Interviewer: How does a binder cover oily side chains while satisfying the charges around them? That is the problem posed by this site on a TfoX N-terminal domain-containing protein from a Gammaproteobacteria bacterium.

The target is: MTISPGHEQFVEYVVDLSQVIGPVYSKRMFGGHGIFLEGVMFGLVFNSTLYFKVDSDSRERYVSRGLDPFSYERKGKTTNLNYYQAPEEVLDDLNHERLE

The starting nanobody is: QVQLQESGGGLVQAGGSLTLSCAVSGLTSDDYIMGWFRQAPGKEREFVAAITWSSGTTYYTDSVKGRFTISRDNAKNTVFLQMNSLKPEDTAVYYCAAQSLWMVGLRGSARGYIYWGQGTQVTVSS

Designer: Structures and binding changes alike are computed, not measured. Numbering runs sequentially along each chain, without antibody conventions. Mutated residues are the nanobody's, and the partners they touch are the target's. Each step is compared with the baseline, the best design so far.

Interviewer: What does Arg107→Gln do?

Designer: Arg107, in CDR3, forms a salt bridge with Asp55. The mutation is predicted to be very harmful, leaving no reliable binding pose. Losing the positive charge may matter in this design.

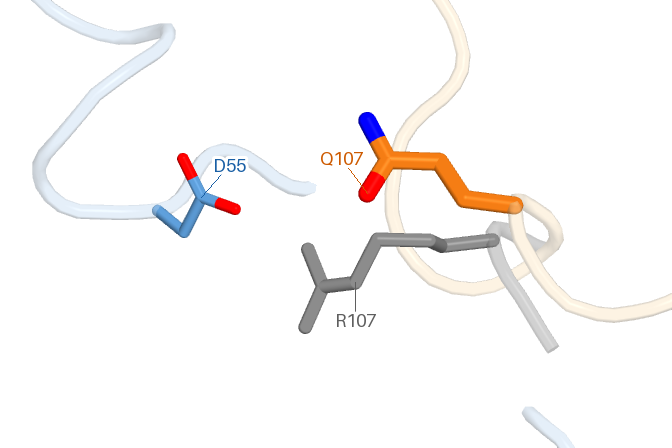
Arg107→Gln near Asp55, with the old side chain gray, the new one orange and target residues blue. In every panel, a dashed line is a polar contact in that particular model; the text follows the consensus of the predictions, so the two can differ.

Interviewer: And Arg111→Pro/Ile114→Leu?

Designer: In CDR3, Arg111 lies against Ile21, Gly22, Pro23 and Leu37 and pairs with Glu38, while Ile114 grazes Glu97. The pair is predicted to be harmless, with no gain. Proline keeps Leu37 and leucine brushes Ile21, so that salt bridge looks dispensable.

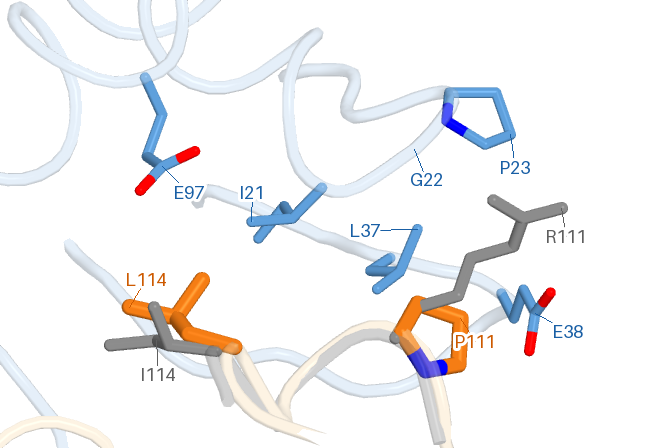
Arg111→Pro/Ile114→Leu with Ile21, Leu37, Glu38 and Glu97.

Interviewer: What about Arg111→Val?

Designer: This removes the same arginine contacts and is predicted to be severely harmful. No convincing pose emerges, and the contacts don't explain why valine differs from proline.

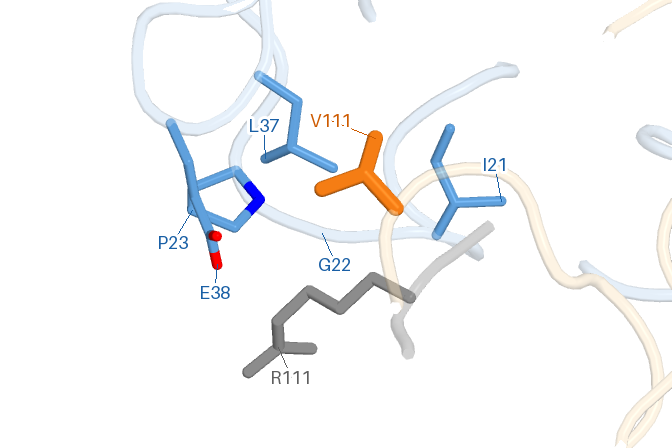
Arg111→Val beside Ile21, Leu37 and Glu38.

Interviewer: How does Leu101→Tyr/Leu106→Tyr fare?

Designer: Both are in CDR3, Leu101 resting on helical Ser58 and Arg61, Leu106 on the strand residues Leu37 and Phe42. The step is predicted to be very harmful. The complex becomes uncertain, perhaps because one or both rings lack room.

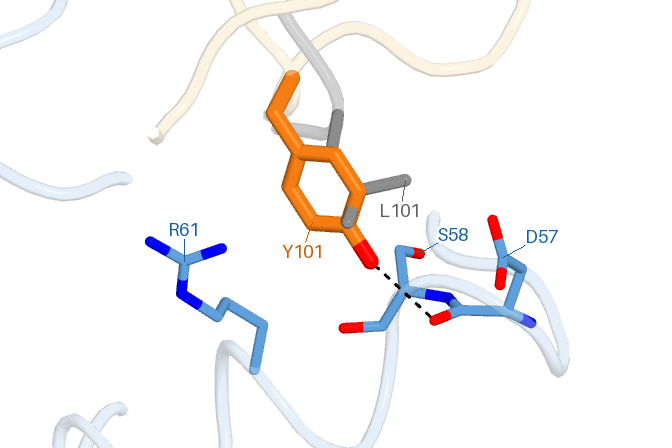
Leu101→Tyr near Ser58 and Arg61.

Interviewer: And Gly112→Glu?

Designer: This CDR3 glycine has no lasting target contact. Replacing it is predicted to be strongly harmful, with no dependable pose. A long, charged side chain may disturb the loop's shape.

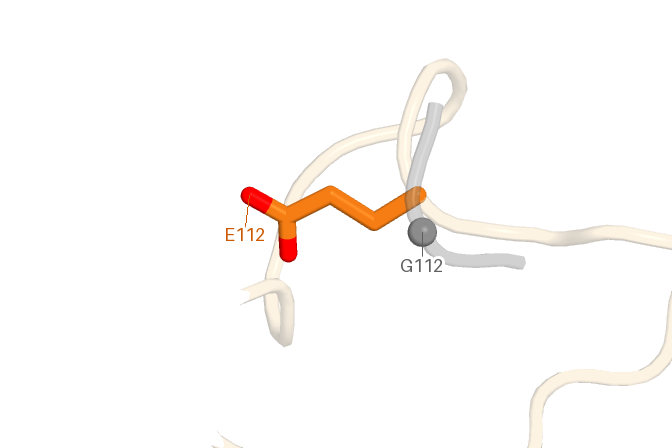
Gly112→Glu, with no target residue close enough to draw.

Interviewer: What happens with Gly105→Ala/Ile114→Leu?

Designer: Gly105, in CDR3, only skims Val40, Phe42 and Lys53, and Ile114 grazes Glu97. Together the mutations are predicted to be helpful, and they enter the baseline. Ala105 settles against Phe42 and Lys53, and Leu114 against Ile21. The binder's Trp102 also gains Phe52 and its Leu106 gains Val40, although its Asp30 and Ser54 lose Arg61. Tighter packing probably outweighs those losses, but neither mutation can take sole credit.

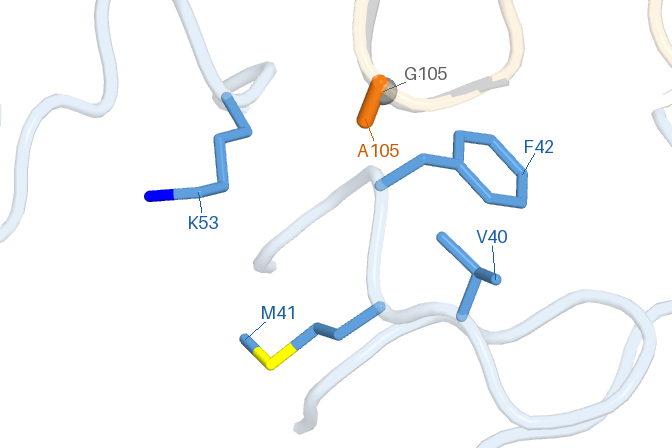
Gly105→Ala beside Val40, Phe42 and Lys53.

Interviewer: Then Trp102→Tyr/Leu106→Asp?

Designer: Trp102, in CDR3, touches Phe52, Arg61, Tyr62, Arg65, Pro87 and Val90, with a backbone hydrogen bond to Tyr62. Leu106 covers Leu37, Val40 and Phe42. This is predicted to be harmful. Tyrosine keeps most contacts and hydrogen-bonds to Arg65 but misses Phe52, while aspartate holds nothing steadily. A carboxylate likely suits that oily patch poorly.

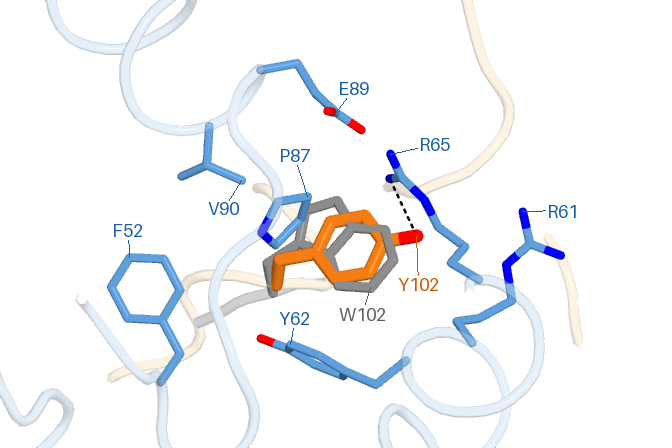
Trp102→Tyr among Phe52, Tyr62, Arg65 and Val90.

Interviewer: What of Thr52→Val/Val104→Arg?

Designer: Thr52, in CDR2, hydrogen-bonds to Asp57, and Val104, in CDR3, nestles against Val54, Asp55 and Ser58. The combination is predicted to be highly harmful, and no placement is trustworthy. The missing hydroxyl or arginine's bulk could be responsible.

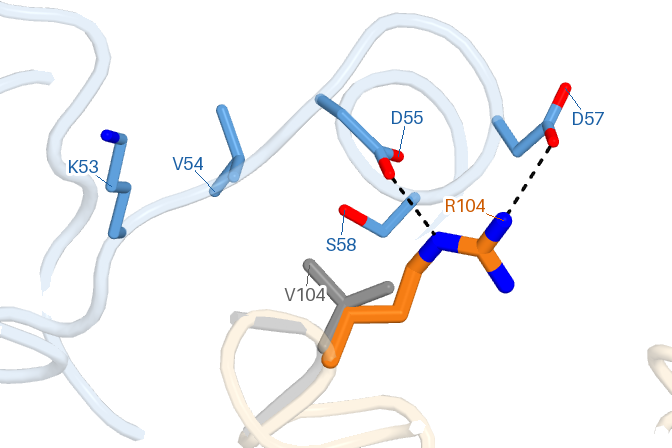
Val104→Arg near Val54, Asp55 and Ser58.

Interviewer: And Trp102→Leu/Val104→Phe?

Designer: These replace the broad ring by Tyr62 and the compact valine by Val54. The change is predicted to be very harmful, without a credible pose. It may leave a gap at one spot and crowd the other.

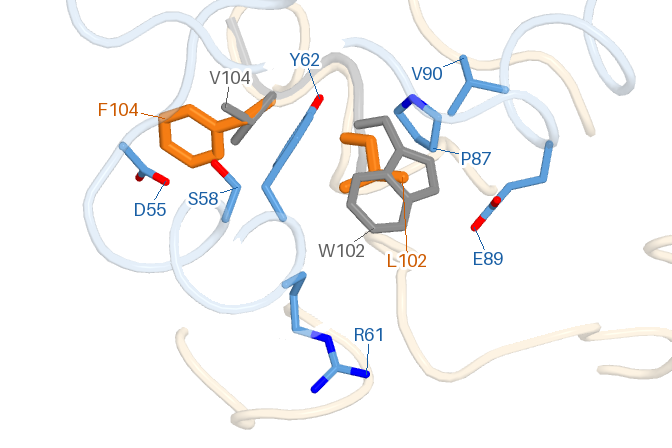
Trp102→Leu/Val104→Phe with Asp55, Ser58, Tyr62 and Val90.

Interviewer: How about Tyr59→Gly/Tyr115→Trp?

Designer: Tyr59, in CDR2, hydrogen-bonds to Asp55, while Tyr115, in CDR3, both leans on and hydrogen-bonds to Glu97. The step is predicted to be harmful. Tryptophan preserves both interactions but glycine has no stable contact, which suggests, without proving, that removing Tyr59 is the cost.

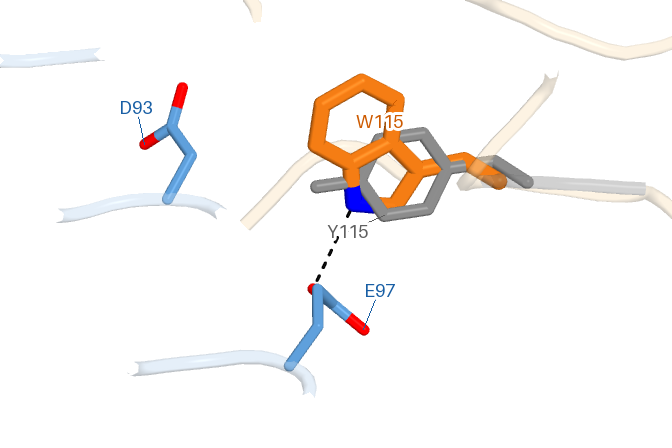
Tyr115→Trp near Asp93 and Glu97.

Interviewer: What comes of Asp31→Phe/Ser55→Leu?

Designer: Asp31, in CDR1, pairs with Arg61, though it sits near the like-charged Glu89. Ser55, in CDR2, hydrogen-bonds to Asp57. Changing both is predicted to be severely harmful, and the pose is unresolved. Hydrophobic replacements presumably leave those charged partners unsatisfied.

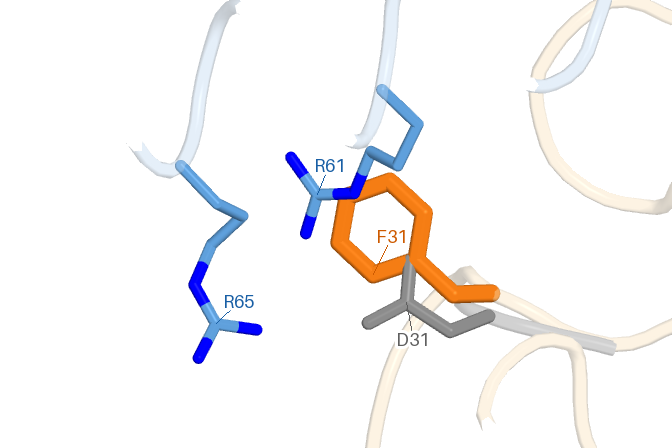
Asp31→Phe near Arg61 and Arg65, with the variant laid onto the earlier pose.

Interviewer: And Ser109→Tyr/Arg111→Lys?

Designer: Ser109, in CDR3, brushes Leu37 and Glu38. Arg111 now touches Pro23, Leu37 and Glu38, still with its salt bridge. The pair is predicted to be neutral and is not kept. Tyrosine reaches Val40, while lysine merely rests on Glu38, so gains and losses may cancel.

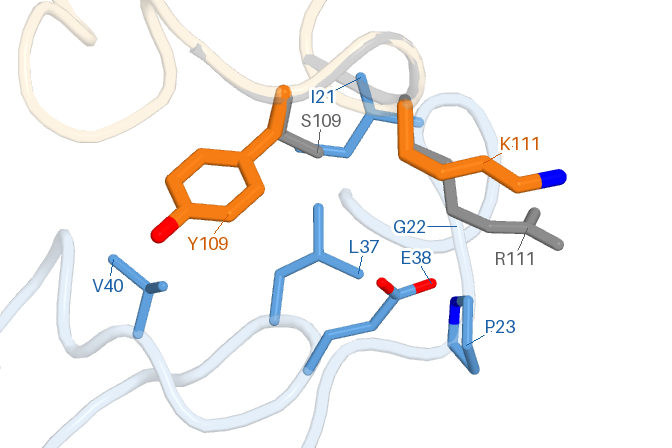
Ser109→Tyr/Arg111→Lys with Leu37, Glu38 and Val40.

Interviewer: What does Gly112→Ala do?

Designer: In this baseline the glycine just grazes Leu37. Alanine is predicted to be helpful and is carried forward. It only brushes Ile21, while the binder's Leu114 shifts from Ile21 to Glu97 and its Arg107 loses the Asp55 bridge, evidently not always needed. The contacts hardly explain the gain, but a methyl might steady the loop where glutamate is too large.

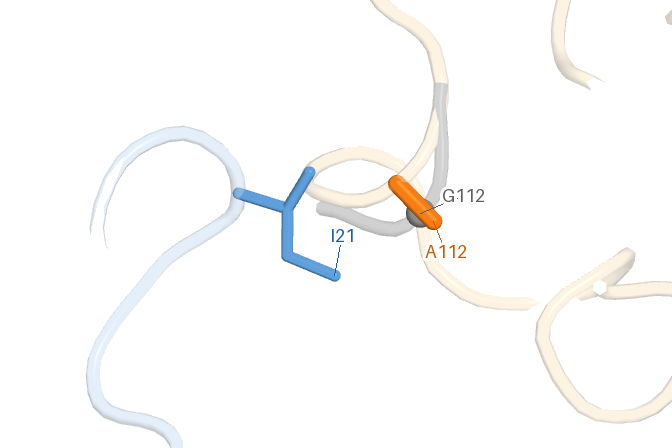
Gly112→Ala beside Ile21.

Interviewer: And Val104→Thr/Arg111→Pro?

Designer: Val104 sits on Val54, Asp55 and Ser58, and Arg111 pairs with Glu38. This is predicted to be harmless, so the baseline stays. Threonine retains Val54 and Ser58, probably because it is shaped like valine. Proline touches Glu38, and the binder's Arg107 regains its bridge.

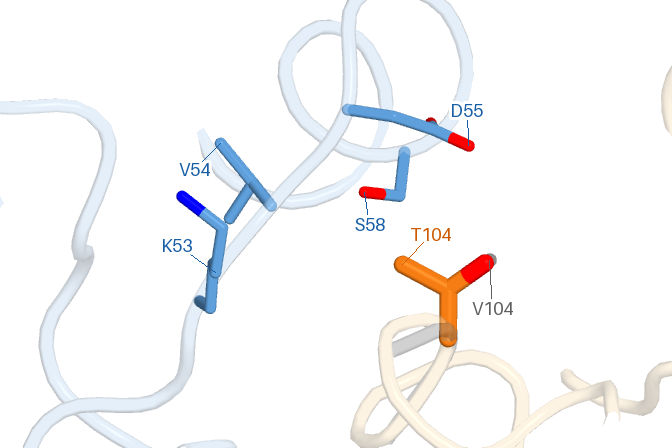
Val104→Thr near Val54, Asp55 and Ser58.

Interviewer: What about Arg111→Ser/Ala112→Val?

Designer: Arg111 has its Glu38 bridge, and Ala112 lightly touches Ile21. The step is predicted to be harmful. Serine hydrogen-bonds to the Ile21 backbone and valine presses against that residue, but the binder's Thr52 loses its bond to Asp57. Valine's extra bulk may nudge the binder out of position.

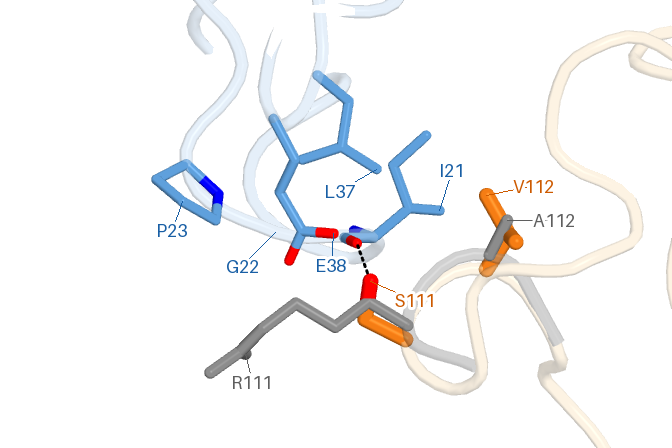
Arg111→Ser/Ala112→Val with Ile21, Leu37 and Glu38.

Interviewer: And Thr52→Val/Ser55→Asp?

Designer: Both original hydroxyls hydrogen-bond to the target's Asp57. Replacing them is predicted to be very harmful. Neither new residue keeps a contact, and the binder's Thr57 loses its bond to Asp57 too. Valine's side chain cannot hydrogen-bond, and aspartate likely repels the target's carboxylate.

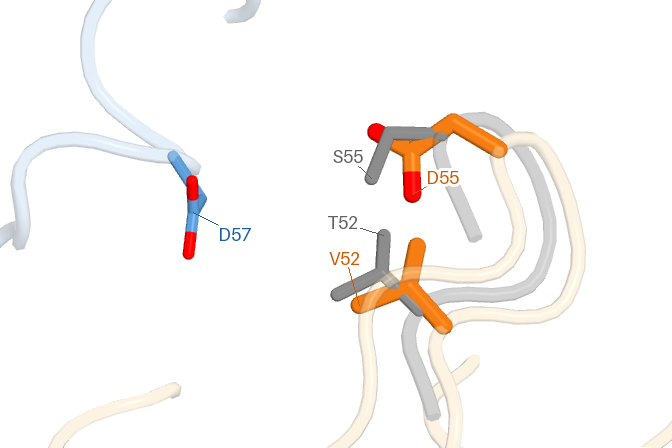
Thr52→Val/Ser55→Asp around the target's Asp57.

Interviewer: What does Leu106→Tyr do alone?

Designer: The leucine covers Leu37, Val40 and Phe42. Tyrosine is predicted to be strongly harmful, yielding no reliable pose. Taken with the aspartate variant, this suggests the patch wants a nonpolar side chain of moderate size.

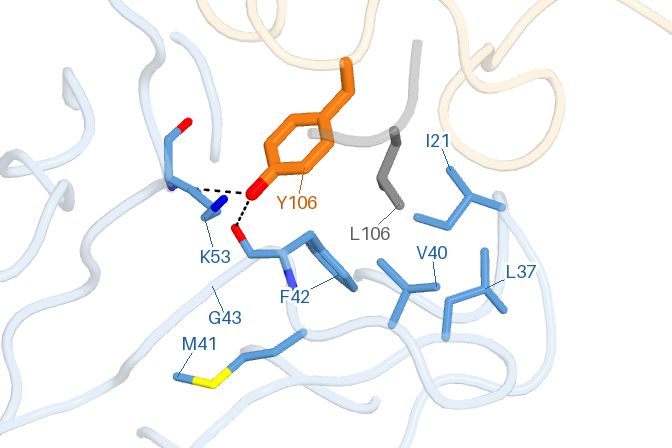
Leu106→Tyr beside Leu37, Val40 and Phe42.

Interviewer: How does Gln99→Met/Arg111→Ser fare?

Designer: Gln99, in CDR3, has no persistent target contact, and Arg111 pairs with Glu38. The combination is predicted to be helpful and becomes the baseline. Serine again bonds to the Ile21 backbone, while methionine makes no steady contact. That bond may contribute, or methionine may support the loop, but their effects can't be separated.

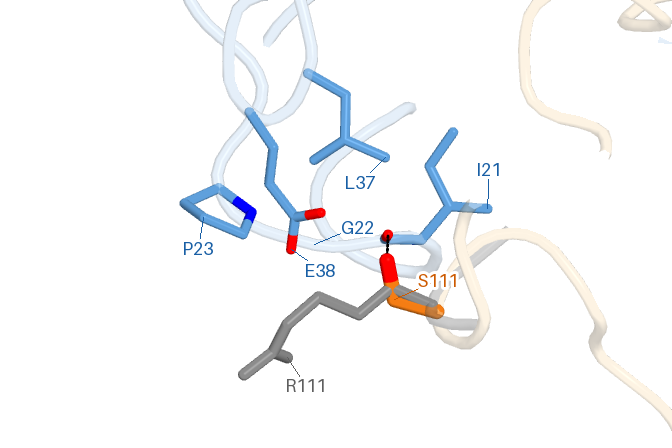
Arg111→Ser near Ile21 and Glu38.

Interviewer: And Trp102→Ile/Ser111→Trp?

Designer: Trp102 fills the area around Phe52, Tyr62, Pro87 and Val90, and Ser111 holds the Ile21 backbone. This is predicted to be severely harmful. The binder shifts, with Ile102 just reaching Lys53 and Trp111 taking over Tyr62, Pro87 and Val90. That area seems to attract a large ring, even at the expense of other contacts.

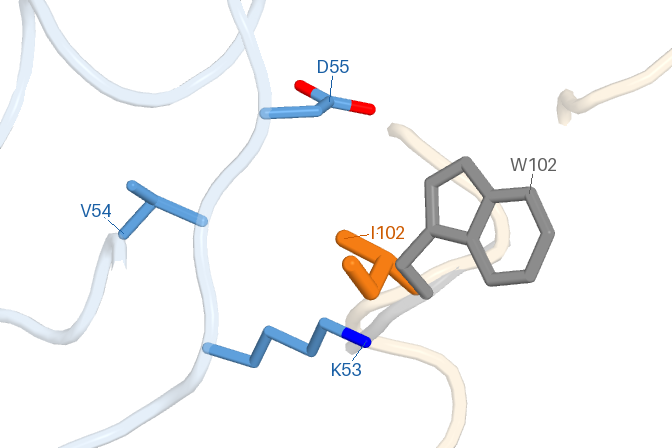
Trp102→Ile near Lys53, Val54 and Asp55, with the old binder laid onto the new pose.

Interviewer: Which design is best overall?

Designer: The one carrying Gln99→Met/Gly105→Ala/Arg111→Ser/Gly112→Ala/Ile114→Leu. It is predicted to bind far better than the start, with a confidently modelled interface.

Its sequence is: QVQLQESGGGLVQAGGSLTLSCAVSGLTSDDYIMGWFRQAPGKEREFVAAITWSSGTTYYTDSVKGRFTISRDNAKNTVFLQMNSLKPEDTAVYYCAAMSLWMVALRGSASAYLYWGQGTQVTVSS

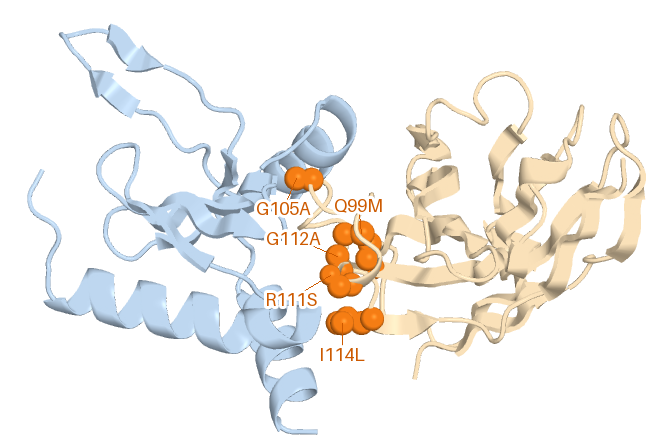
The final complex, with the target pale blue, the binder pale orange and changed side chains as orange spheres.

Interviewer: So what does this target want?

Designer: The predictions favor a close-fitting, hydrophobic CDR3. That means tryptophan at 102 by Tyr62, Leu101 against Arg61, Met103 on Phe42 and Phe52, compact valine or threonine at 104, alanine at 105, and leucine at 106 and 114. Alanine suits 112, and serine at 111 can bond to the Ile21 backbone.

Around that core, they favor polar partners for the target's charges: the hydroxyls of Thr52, Ser55 and Thr57 for Asp57, Tyr59 for Asp55, Asp31 for Arg61, and Tyr115 for Glu97. Arg107 is safest retained. They disfavor bulk at 104, 106 or 112, shrinking the ring at 102, valine at 111, and acidic groups facing Asp57 or the Phe42 patch, though several of these lessons rest on paired mutations.